# Reading a nanobody interface with a clostridial A/B barrel protein

The target is a stress-response A/B barrel domain-containing protein from Clostridia, and the sequence here may cover just one domain of it. The binding site is mostly loops, rich in aspartate, with a few strand and helix residues alongside.

Target sequence: MVRHIIFWTFSDKVNDSNRKEVLKMMSDSVKNLVGKIPGLIKAEIGENFADSDCDFVFYAEFERMENIPAFQVHPLHIAHKERSAPYVKTRFVADYVSE

Starting nanobody (VHH): QVQLVESGGGLVQAGGTLKLSCAASGSISGLHSLAWYRQAPGKQRELVASIRSSGRIYYADSVKGRFTISKDNAENTLYLRMNSLKPEDTAVYYCKARDVVGNERYVYWGQGTQVTVSS

Structure prediction before any mutation:
């Protein structure tokens, strides 16, 4: 099992009036990729409740390491990134193998 | 550099109300998050409530329903309204600000204000 995790911060376009709608849009968007992108087993968006640096997390599970570069260039993933781009600012990425 | 100064602490009887203020030396509207922490004698400093620039609000279970965090961007001030105060709420209350700019992280603390709740 290969895991792909991104810790994100929101851009200045996210505020109290649209935060829930933006999170719902991104969550629905990543869940829609499962079953359509080869090797993608699970995808989710989680909002951080801790007093720490990130605002939300993208969490994905892949069958194999090589599925990640294929995911990066997949048209459906690119469309997701374009929808999300106005609302995100910074990220940190981790890829690891877990049993 | 952001300087934070708390005020509004004092002695209050159980069941009472206090409103804490935290005045910032600069704009708070662009800060990533603002929070209230407290530290009772002999205990670790603990998160009480926080508010993010995104509007997300968090409350510790021990204060949920009794305390309200808010901010005024025009006055650069963070607030904590404390209702139904209990002796267990007795602590020094600290204001905290966090900023995240690219890969840089900045954390600022106030000096604290004492809250004492008598039975």
């Amino acid at each position: 099992m290969v895991r792909h995790i991104i810790f994100w911060t929101f851009s200045d376009k996210v505020n109290d009036s649209n935060r829930k709608e933006v999170l719902k849009m991104m969550s629905d968007s990543v869940k829609n990729l499962v079953g359509k992108i080869p090797g993608l087993i699970k995808a989710e968006i989680g909002e951080n409740f801790a007093d720490s640096d990130c605002d939300f997390v993208f969490y994905a599970e892949f069958e194999r390491m090589e599925n990640i570069p294929a995911f990066q260039v997949h048209p459906l993933h690119i469309a997701h990134k374009e929808r999300s781009a106005p609302y995100v600012k910074t990220r940190f990425v981790a890829d690891y193998v877990s049993e | 550099q952001v300087q934070l100064v708390e005020s509004g602490g004092g002695l209050v009887q159980a069941g009472g109300t206090l409103k804490l203020s935290c005045a910032a030396s600069g704009s708070i509207s662009g800060l990533h998050s603002l929070a209230w922490y407290r530290q009772a004698p002999g205990k670790q400093r603990e998160l009480v409530a926080s508010i993010r620039s995104s509007g997300r609000i968090y409350y510790a279970d021990s204060v949920k329903g009794r305390f309200t965090i808010s901010k005024d961007n025009a006055e650069n001030t963070l607030y904590l309204r404390m209702n139904s105060l209990k002796p267990e709420d007795t602590a020094v209350y600290y204001c905290k600000a966090r900023d995240v700019v690219g890969n840089e992280r900045y954390v600022y603390w106030g000096q604290g204000t004492q809250v004492t709740v008598s039975s």

Numbering is sequential along each chain, with no antibody scheme applied. The site has two neighbouring parts: target residues E47 to D55, which include F49, D51 and D53, and a patch formed by target T9, F10, D12, V14, N15, D16 and R19.

Every structure and change in binding described here is computed, not measured in the lab. Each variant is built on and compared with the best design so far, which I call the reference.

## The aspartate loop and the patch around target D16

The first mutation is S33Y in CDR1, where the serine only grazes target D51. After S33Y, the binder is predicted to show a large loss in affinity relative to the reference. No reliable bound arrangement emerges, so there are no new contacts to inspect. A plausible reading is that the space beside D51 accommodates a serine but not an aromatic ring.

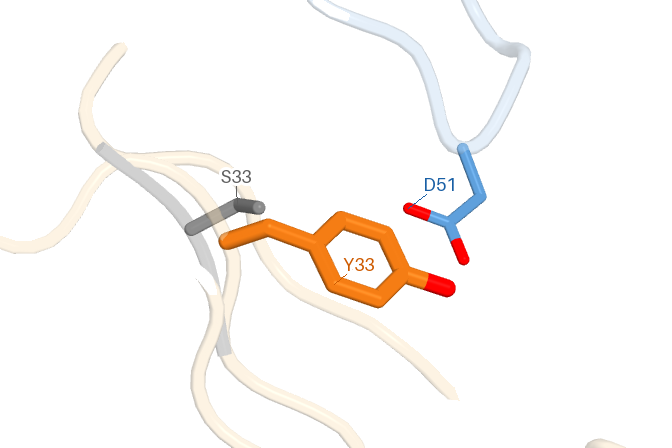
S33Y beside target D51, with the old side chain in gray, the new one in orange and target residues in blue. Only one of the repeated predictions is pictured each time, with dashes for its possible hydrogen bonds; only those that persist from model to model count as bonds in the text.

S54P changes a CDR2 serine that rests against target F10 and shares a backbone-to-backbone hydrogen bond with target D16. The predicted affinity conferred by S54P falls far short of the reference's, and the binder's placement becomes uncertain. Proline lacks a backbone NH and restricts loop geometry, either of which could spoil the pairing with D16.

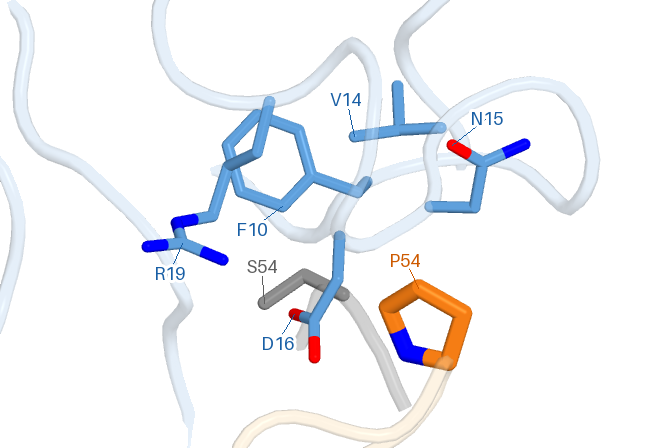
S54P with target F10, V14, N15, D16 and R19.

R98K replaces a CDR3 arginine that forms salt bridges with target D51 and D53, hydrogen bonds to the D51 backbone and leans on target S52. The swap is worth a look, because it is predicted to impair binding severely, leaving no well-defined complex. Lysine keeps the charge, but its single amino group probably cannot reach as many partners as arginine's broad guanidinium group.

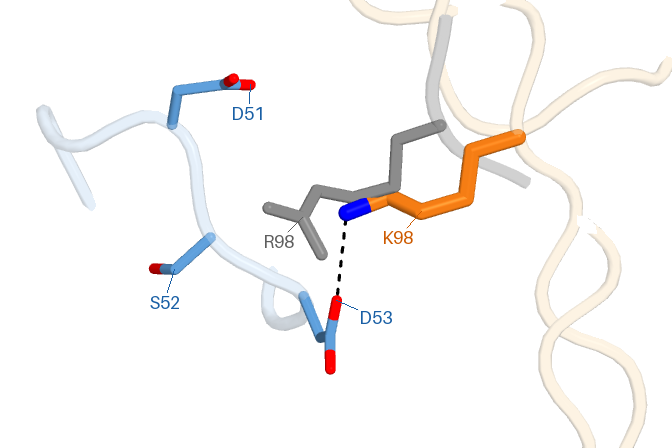
R98K with target D51, S52 and D53.

Further along CDR3, R105 lies against target D53 and forms a salt bridge with it. Change: R105I. Predicted effect on the binder's hold: looser. Isoleucine still touches D53 but cannot pair with its charge, which likely accounts for the loss. Nearby, binder V100 loses its contact with D53, while binder R98 gains a hydrogen bond to the backbone of target S52.

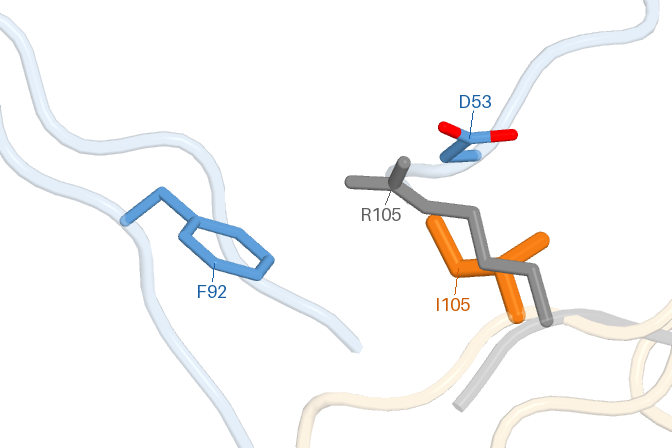
R105I with target D53 and F92.

G55Q adds a side chain to a CDR2 glycine that just brushes target D16 and R19. After G55Q, the binder is expected to lose much of the reference's affinity, and it cannot be placed with confidence. Glutamine may crowd the target, or the loop may need backbone angles that only glycine adopts easily.

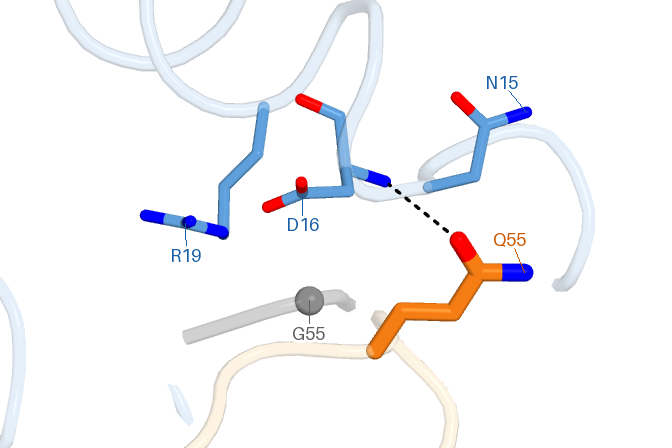
G55Q with target N15, D16 and R19.

The next variant combines R56N and R105K. Binder R56 lies across target R19, E47 and F49, with a salt bridge to E47, while R105 pairs with target D53. The computed affinity of this variant trails the reference's by a wide margin, with no trustworthy pose. Asparagine gives up reach and charge, and lysine alters the geometry of an ion pair, but the blame cannot be divided between them.

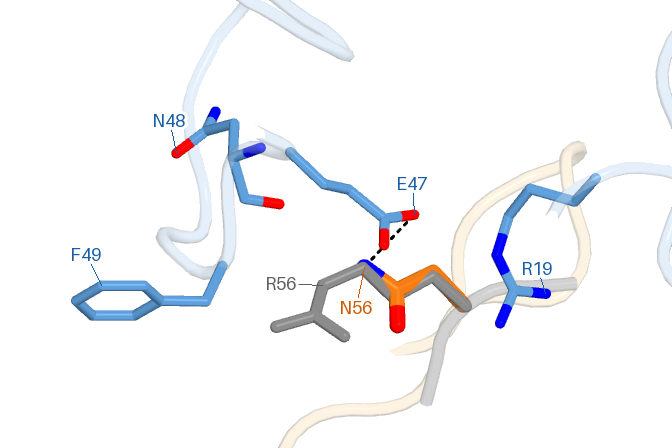
R56N with target R19, E47, N48 and F49.

## The edge at target F49 and the binder's CDR3

Y58R replaces a CDR2 tyrosine in marginal contact with target F49. It merits a look, because such a different side chain hardly moves predicted binding. The arginine hydrogen bonds to the F49 backbone, perhaps only making up for what the ring provided. The starting design remains the reference.

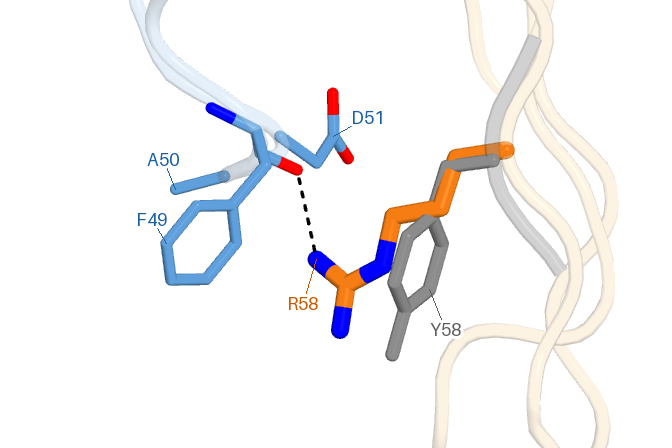
Y58R with target F49, A50 and D51.

In CDR3, V100 sits against target D53. Change: V100I. Modelled effect on the binder's grip: tighter. Isoleucine touches the same residue, so the contacts alone do not explain the gain, though its extra carbon may fill the space more snugly. V100I is carried forward into the reference.

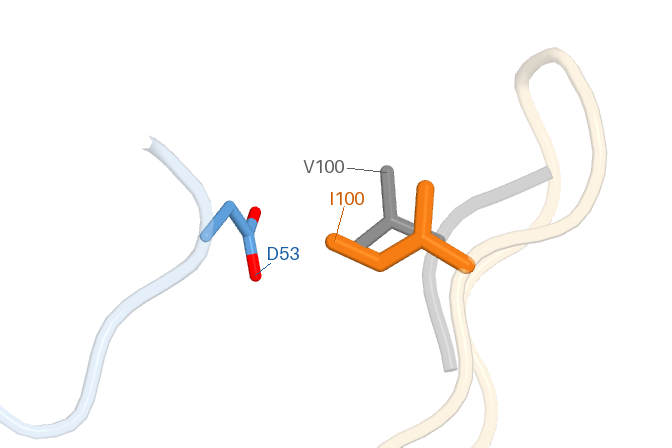
V100I beside target D53.

E104L removes a negative charge from a CDR3 position with no consistent target contact. After E104L, the binder shows rough parity with the reference in predicted affinity. Leucine finds no lasting partner either, which suggests that this side chain lies outside the interface. The mutation is not kept.

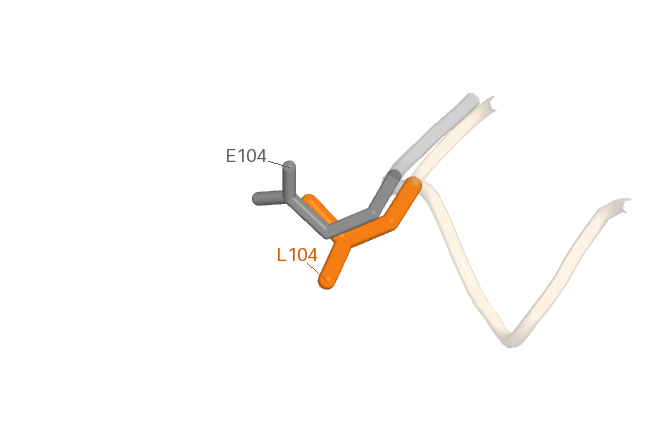
E104L, with no target residue close enough to be drawn.

Next door, N103D alters another residue that has no regular contact with the target. The affinity predicted for N103D is far below the reference's, and the binding mode is no longer clear. Direct contacts offer no explanation. The added negative charge might be repelled by the acidic site, or it might change the shape of CDR3.

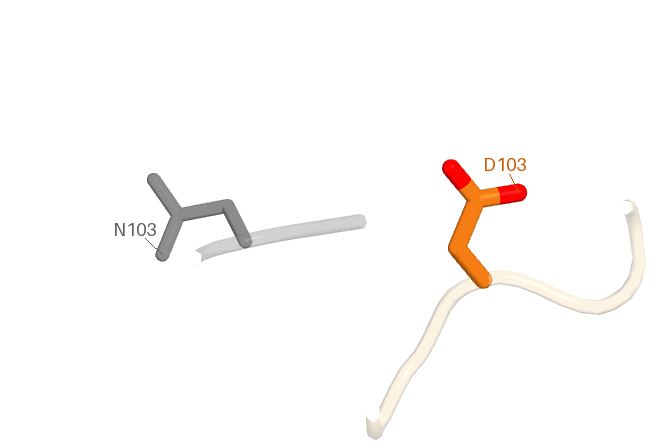
N103D laid onto the earlier design's pose, with no target residue close enough to be drawn.

## CDR1, CDR2 and the surface from target D12 to D53

H32F replaces a CDR1 histidine that hydrogen bonds to the backbone of target D53. This one deserves a look, because it leaves computed binding about where it was. Phenylalanine gives up the hydrogen bond and spreads over target T9, D53, C54 and D55, apparently an even trade. The reference is unchanged.

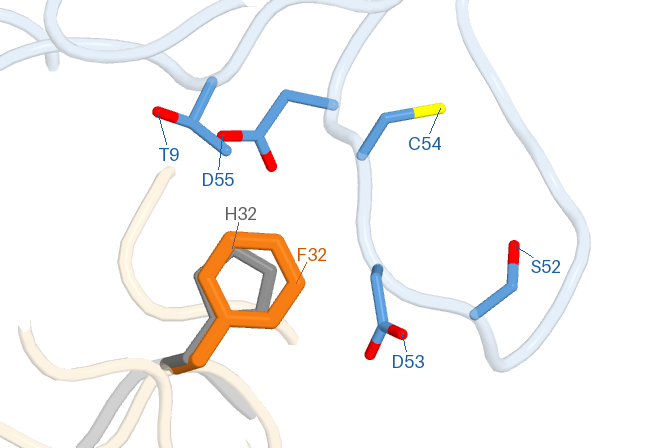
H32F with target T9, S52, D53, C54 and D55.

In the reference, then, binder H32 still bonds to the target D53 backbone, while binder S53 only skims target V14 and N15. Change: H32F together with S53K. Predicted effect on the hold: tighter. F32 makes the same contacts as it does alone, and K53 forms a salt bridge with target D12, despite approaching the like charge of target K89.

Since H32F alone is about neutral, the lysine and its ion pair probably supply the gain, although S53K is not tested without F32. Both mutations join V100I in the reference.

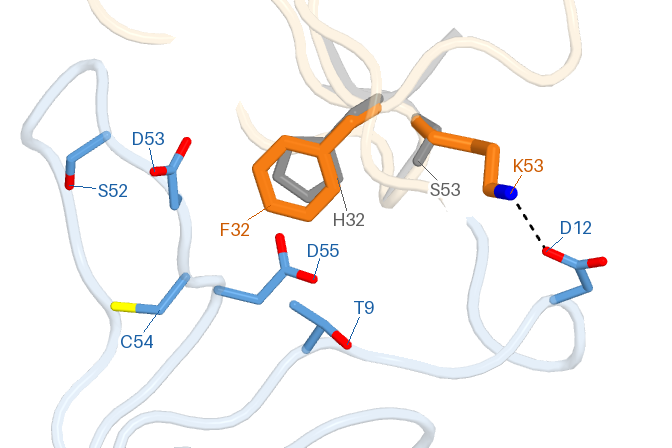
H32F and S53K with target T9, D12, S52, D53, C54 and D55.

S54Y and R56P come together in CDR2. The serine contacts target F10 and the D16 backbone, and the arginine contacts target R19, E47 and F49. After both mutations, the binder is predicted to suffer a steep loss in affinity, with no dependable docked position. Tyrosine may be too bulky and proline may distort the backbone, and either could be enough.

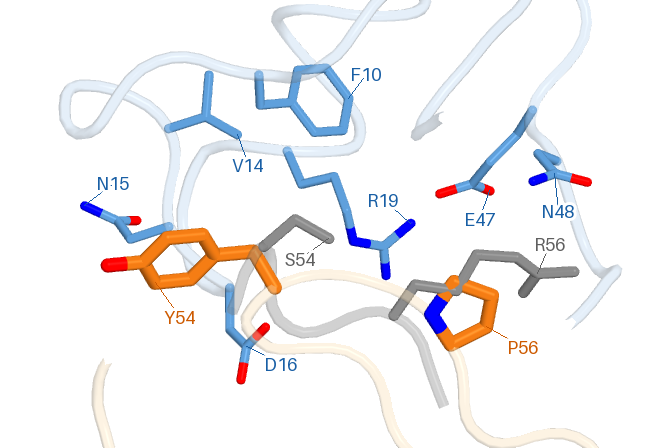
S54Y and R56P with target F10, V14, N15, D16, R19, E47 and N48.

F32S with Y58K removes two of the binder's rings. F32 covers target T9 and D53 through D55, and Y58 now rests on target F49. The expected affinity of the pair lags far behind the reference's, and the complex is poorly defined. Lost packing at both spots is a reasonable guess. The earlier tolerance of Y58R casts more suspicion on F32S, but neither mutation is isolated.

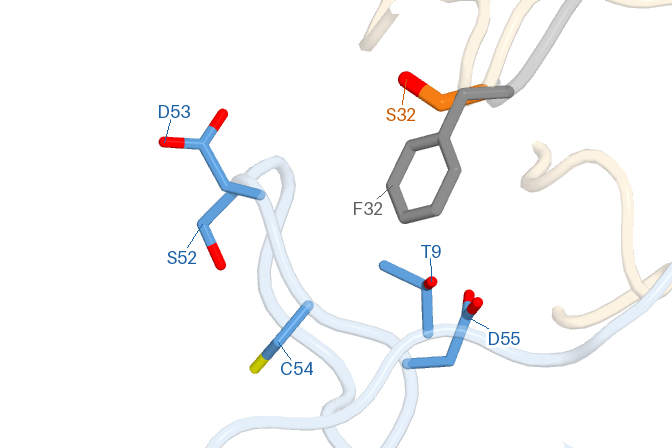
F32S with target T9, S52, D53, C54 and D55.

R105M revisits the CDR3 arginine that touches and pairs with target D53. It is worth examining, because it sharply impairs modelled binding. Methionine keeps the contact but loses the salt bridge, as isoleucine did in an earlier reference. Setbacks with both a branched and a flexible hydrophobic residue suggest that the positive charge matters here.

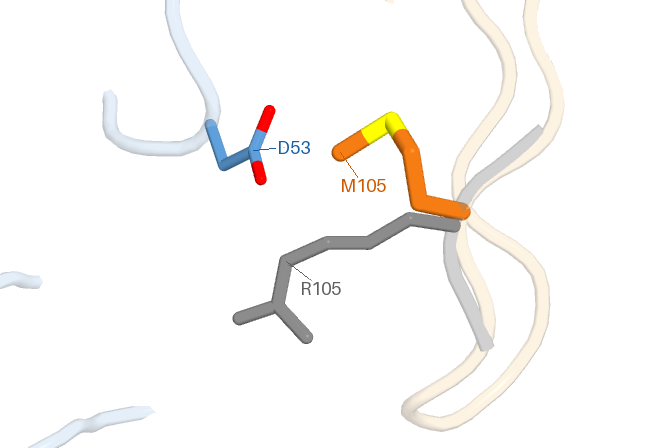
R105M beside target D53.

Binder F32 lies over target T9, D53, C54 and D55, while binder S54 meets target F10 and the D16 backbone. Change: F32M plus S54G. Computed effect on the hold: much looser. Methionine retains only T9 and D53, and glycine exchanges the serine's contacts for a backbone hydrogen bond to target R19.

The surroundings shift too. Binder S33 gains a hydrogen bond to target D51, the binder G55 backbone bonds to target D16, and binder R98 settles against target D53, while binder R56 leaves target F49. The new bonds apparently fail to replace the lost contacts, though neither mutation can be blamed individually.

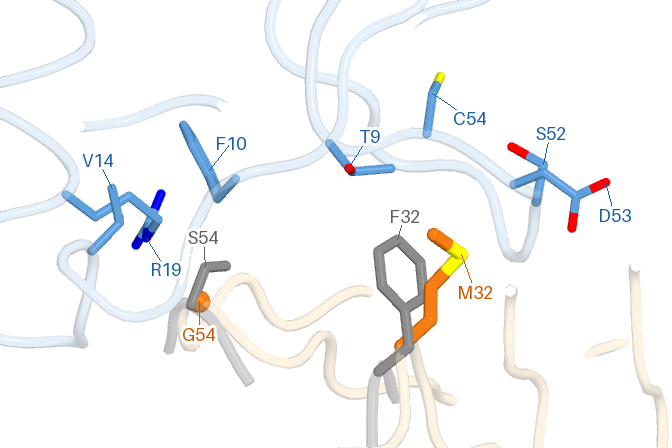
F32M and S54G with target T9, F10, V14, R19, S52, D53 and C54.

## The surface formed by target R19, E47 and F49

R56F replaces the CDR2 arginine that lies on all three of these residues, pairing with E47 while sitting near the positive charge of R19. After R56F, the binder is predicted to gain affinity over the reference. Phenylalanine touches the same residues with neither the salt bridge nor the repulsion. Relief of that repulsion, together with a flat packing surface, plausibly outweighs the lost ion pair.

Binder R52 also rearranges, which may contribute: its hydrogen bonds move from the backbones of target A50, S52 and C54 to those of target N48 and D55. R56F is carried forward.

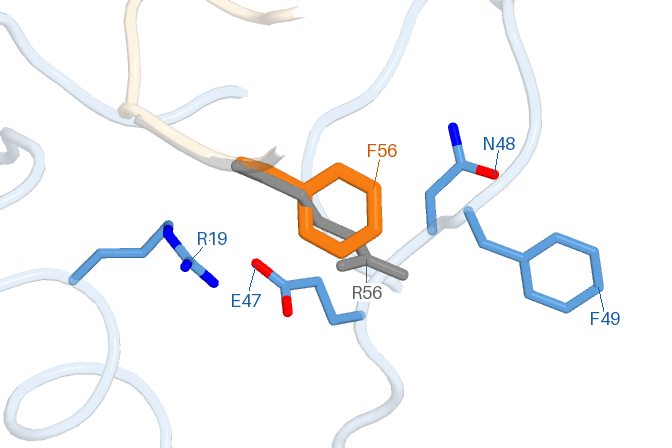
R56F with target R19, E47, N48 and F49.

Y58F removes the hydroxyl from the binder tyrosine resting on target F49. The predicted affinity conferred by Y58F roughly equals the reference's. The ring still meets F49, so the hydroxyl seems to add little. The reference keeps its tyrosine.

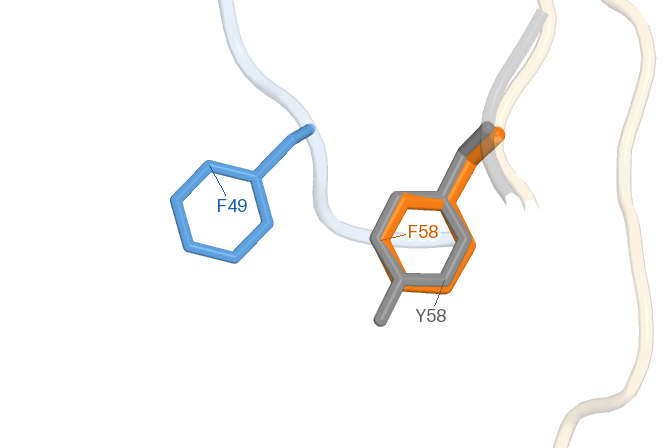
Y58F beside target F49.

## The whole interface

The best design carries H32F, S53K, R56F and V100I. It has a confidently modelled interface and is predicted to bind far better than the starting nanobody.

Final sequence: QVQLVESGGGLVQAGGTLKLSCAASGSISGLFSLAWYRQAPGKQRELVASIRKSGFIYYADSVKGRFTISKDNAENTLYLRMNSLKPEDTAVYYCKARDIVGNERYVYWGQGTQVTVSS

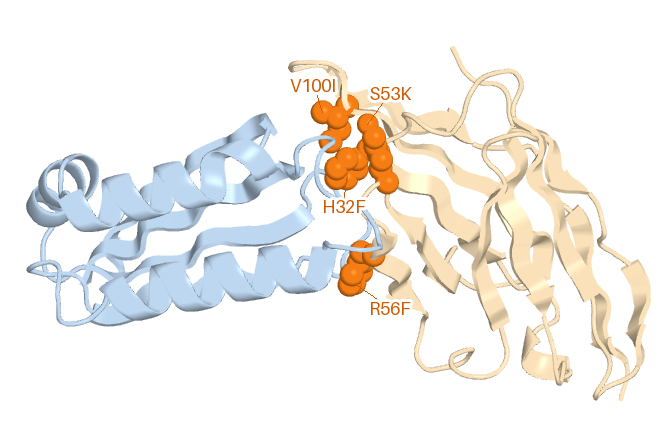
The final complex, with the target in pale blue, the binder in pale orange and the side chains that differ from the start as orange spheres.

The predictions favor a binder that meets the target's aspartates with well-placed positive charges. Binder R98 spans target D51 and D53, R105 pairs with target D53, and K53 reaches target D12. Arginine is preferred over lysine at 98 and over the hydrophobic residues tried at 105. Binder Y37, L47 and K96 also surround target D51, and R52 pairs with target D55, but these positions are never varied, so their importance is inferred from contacts alone.

Around those charges, the predictions favor fitted hydrophobic packing: isoleucine at binder position 100, and phenylalanine at 56, where a positive charge would face target R19. Position 32 accepts histidine or phenylalanine, while the combinations that remove its ring fare badly. Position 58 tolerates tyrosine, phenylalanine or arginine, and 104 tolerates leucine.

They also favor keeping binder S33, S54 and G55, all small residues close to the target, along with N103. The things to avoid are bulk at those small positions, proline in this stretch of CDR2, aspartate at 103, and giving up the arginines that hold the target's aspartate loop.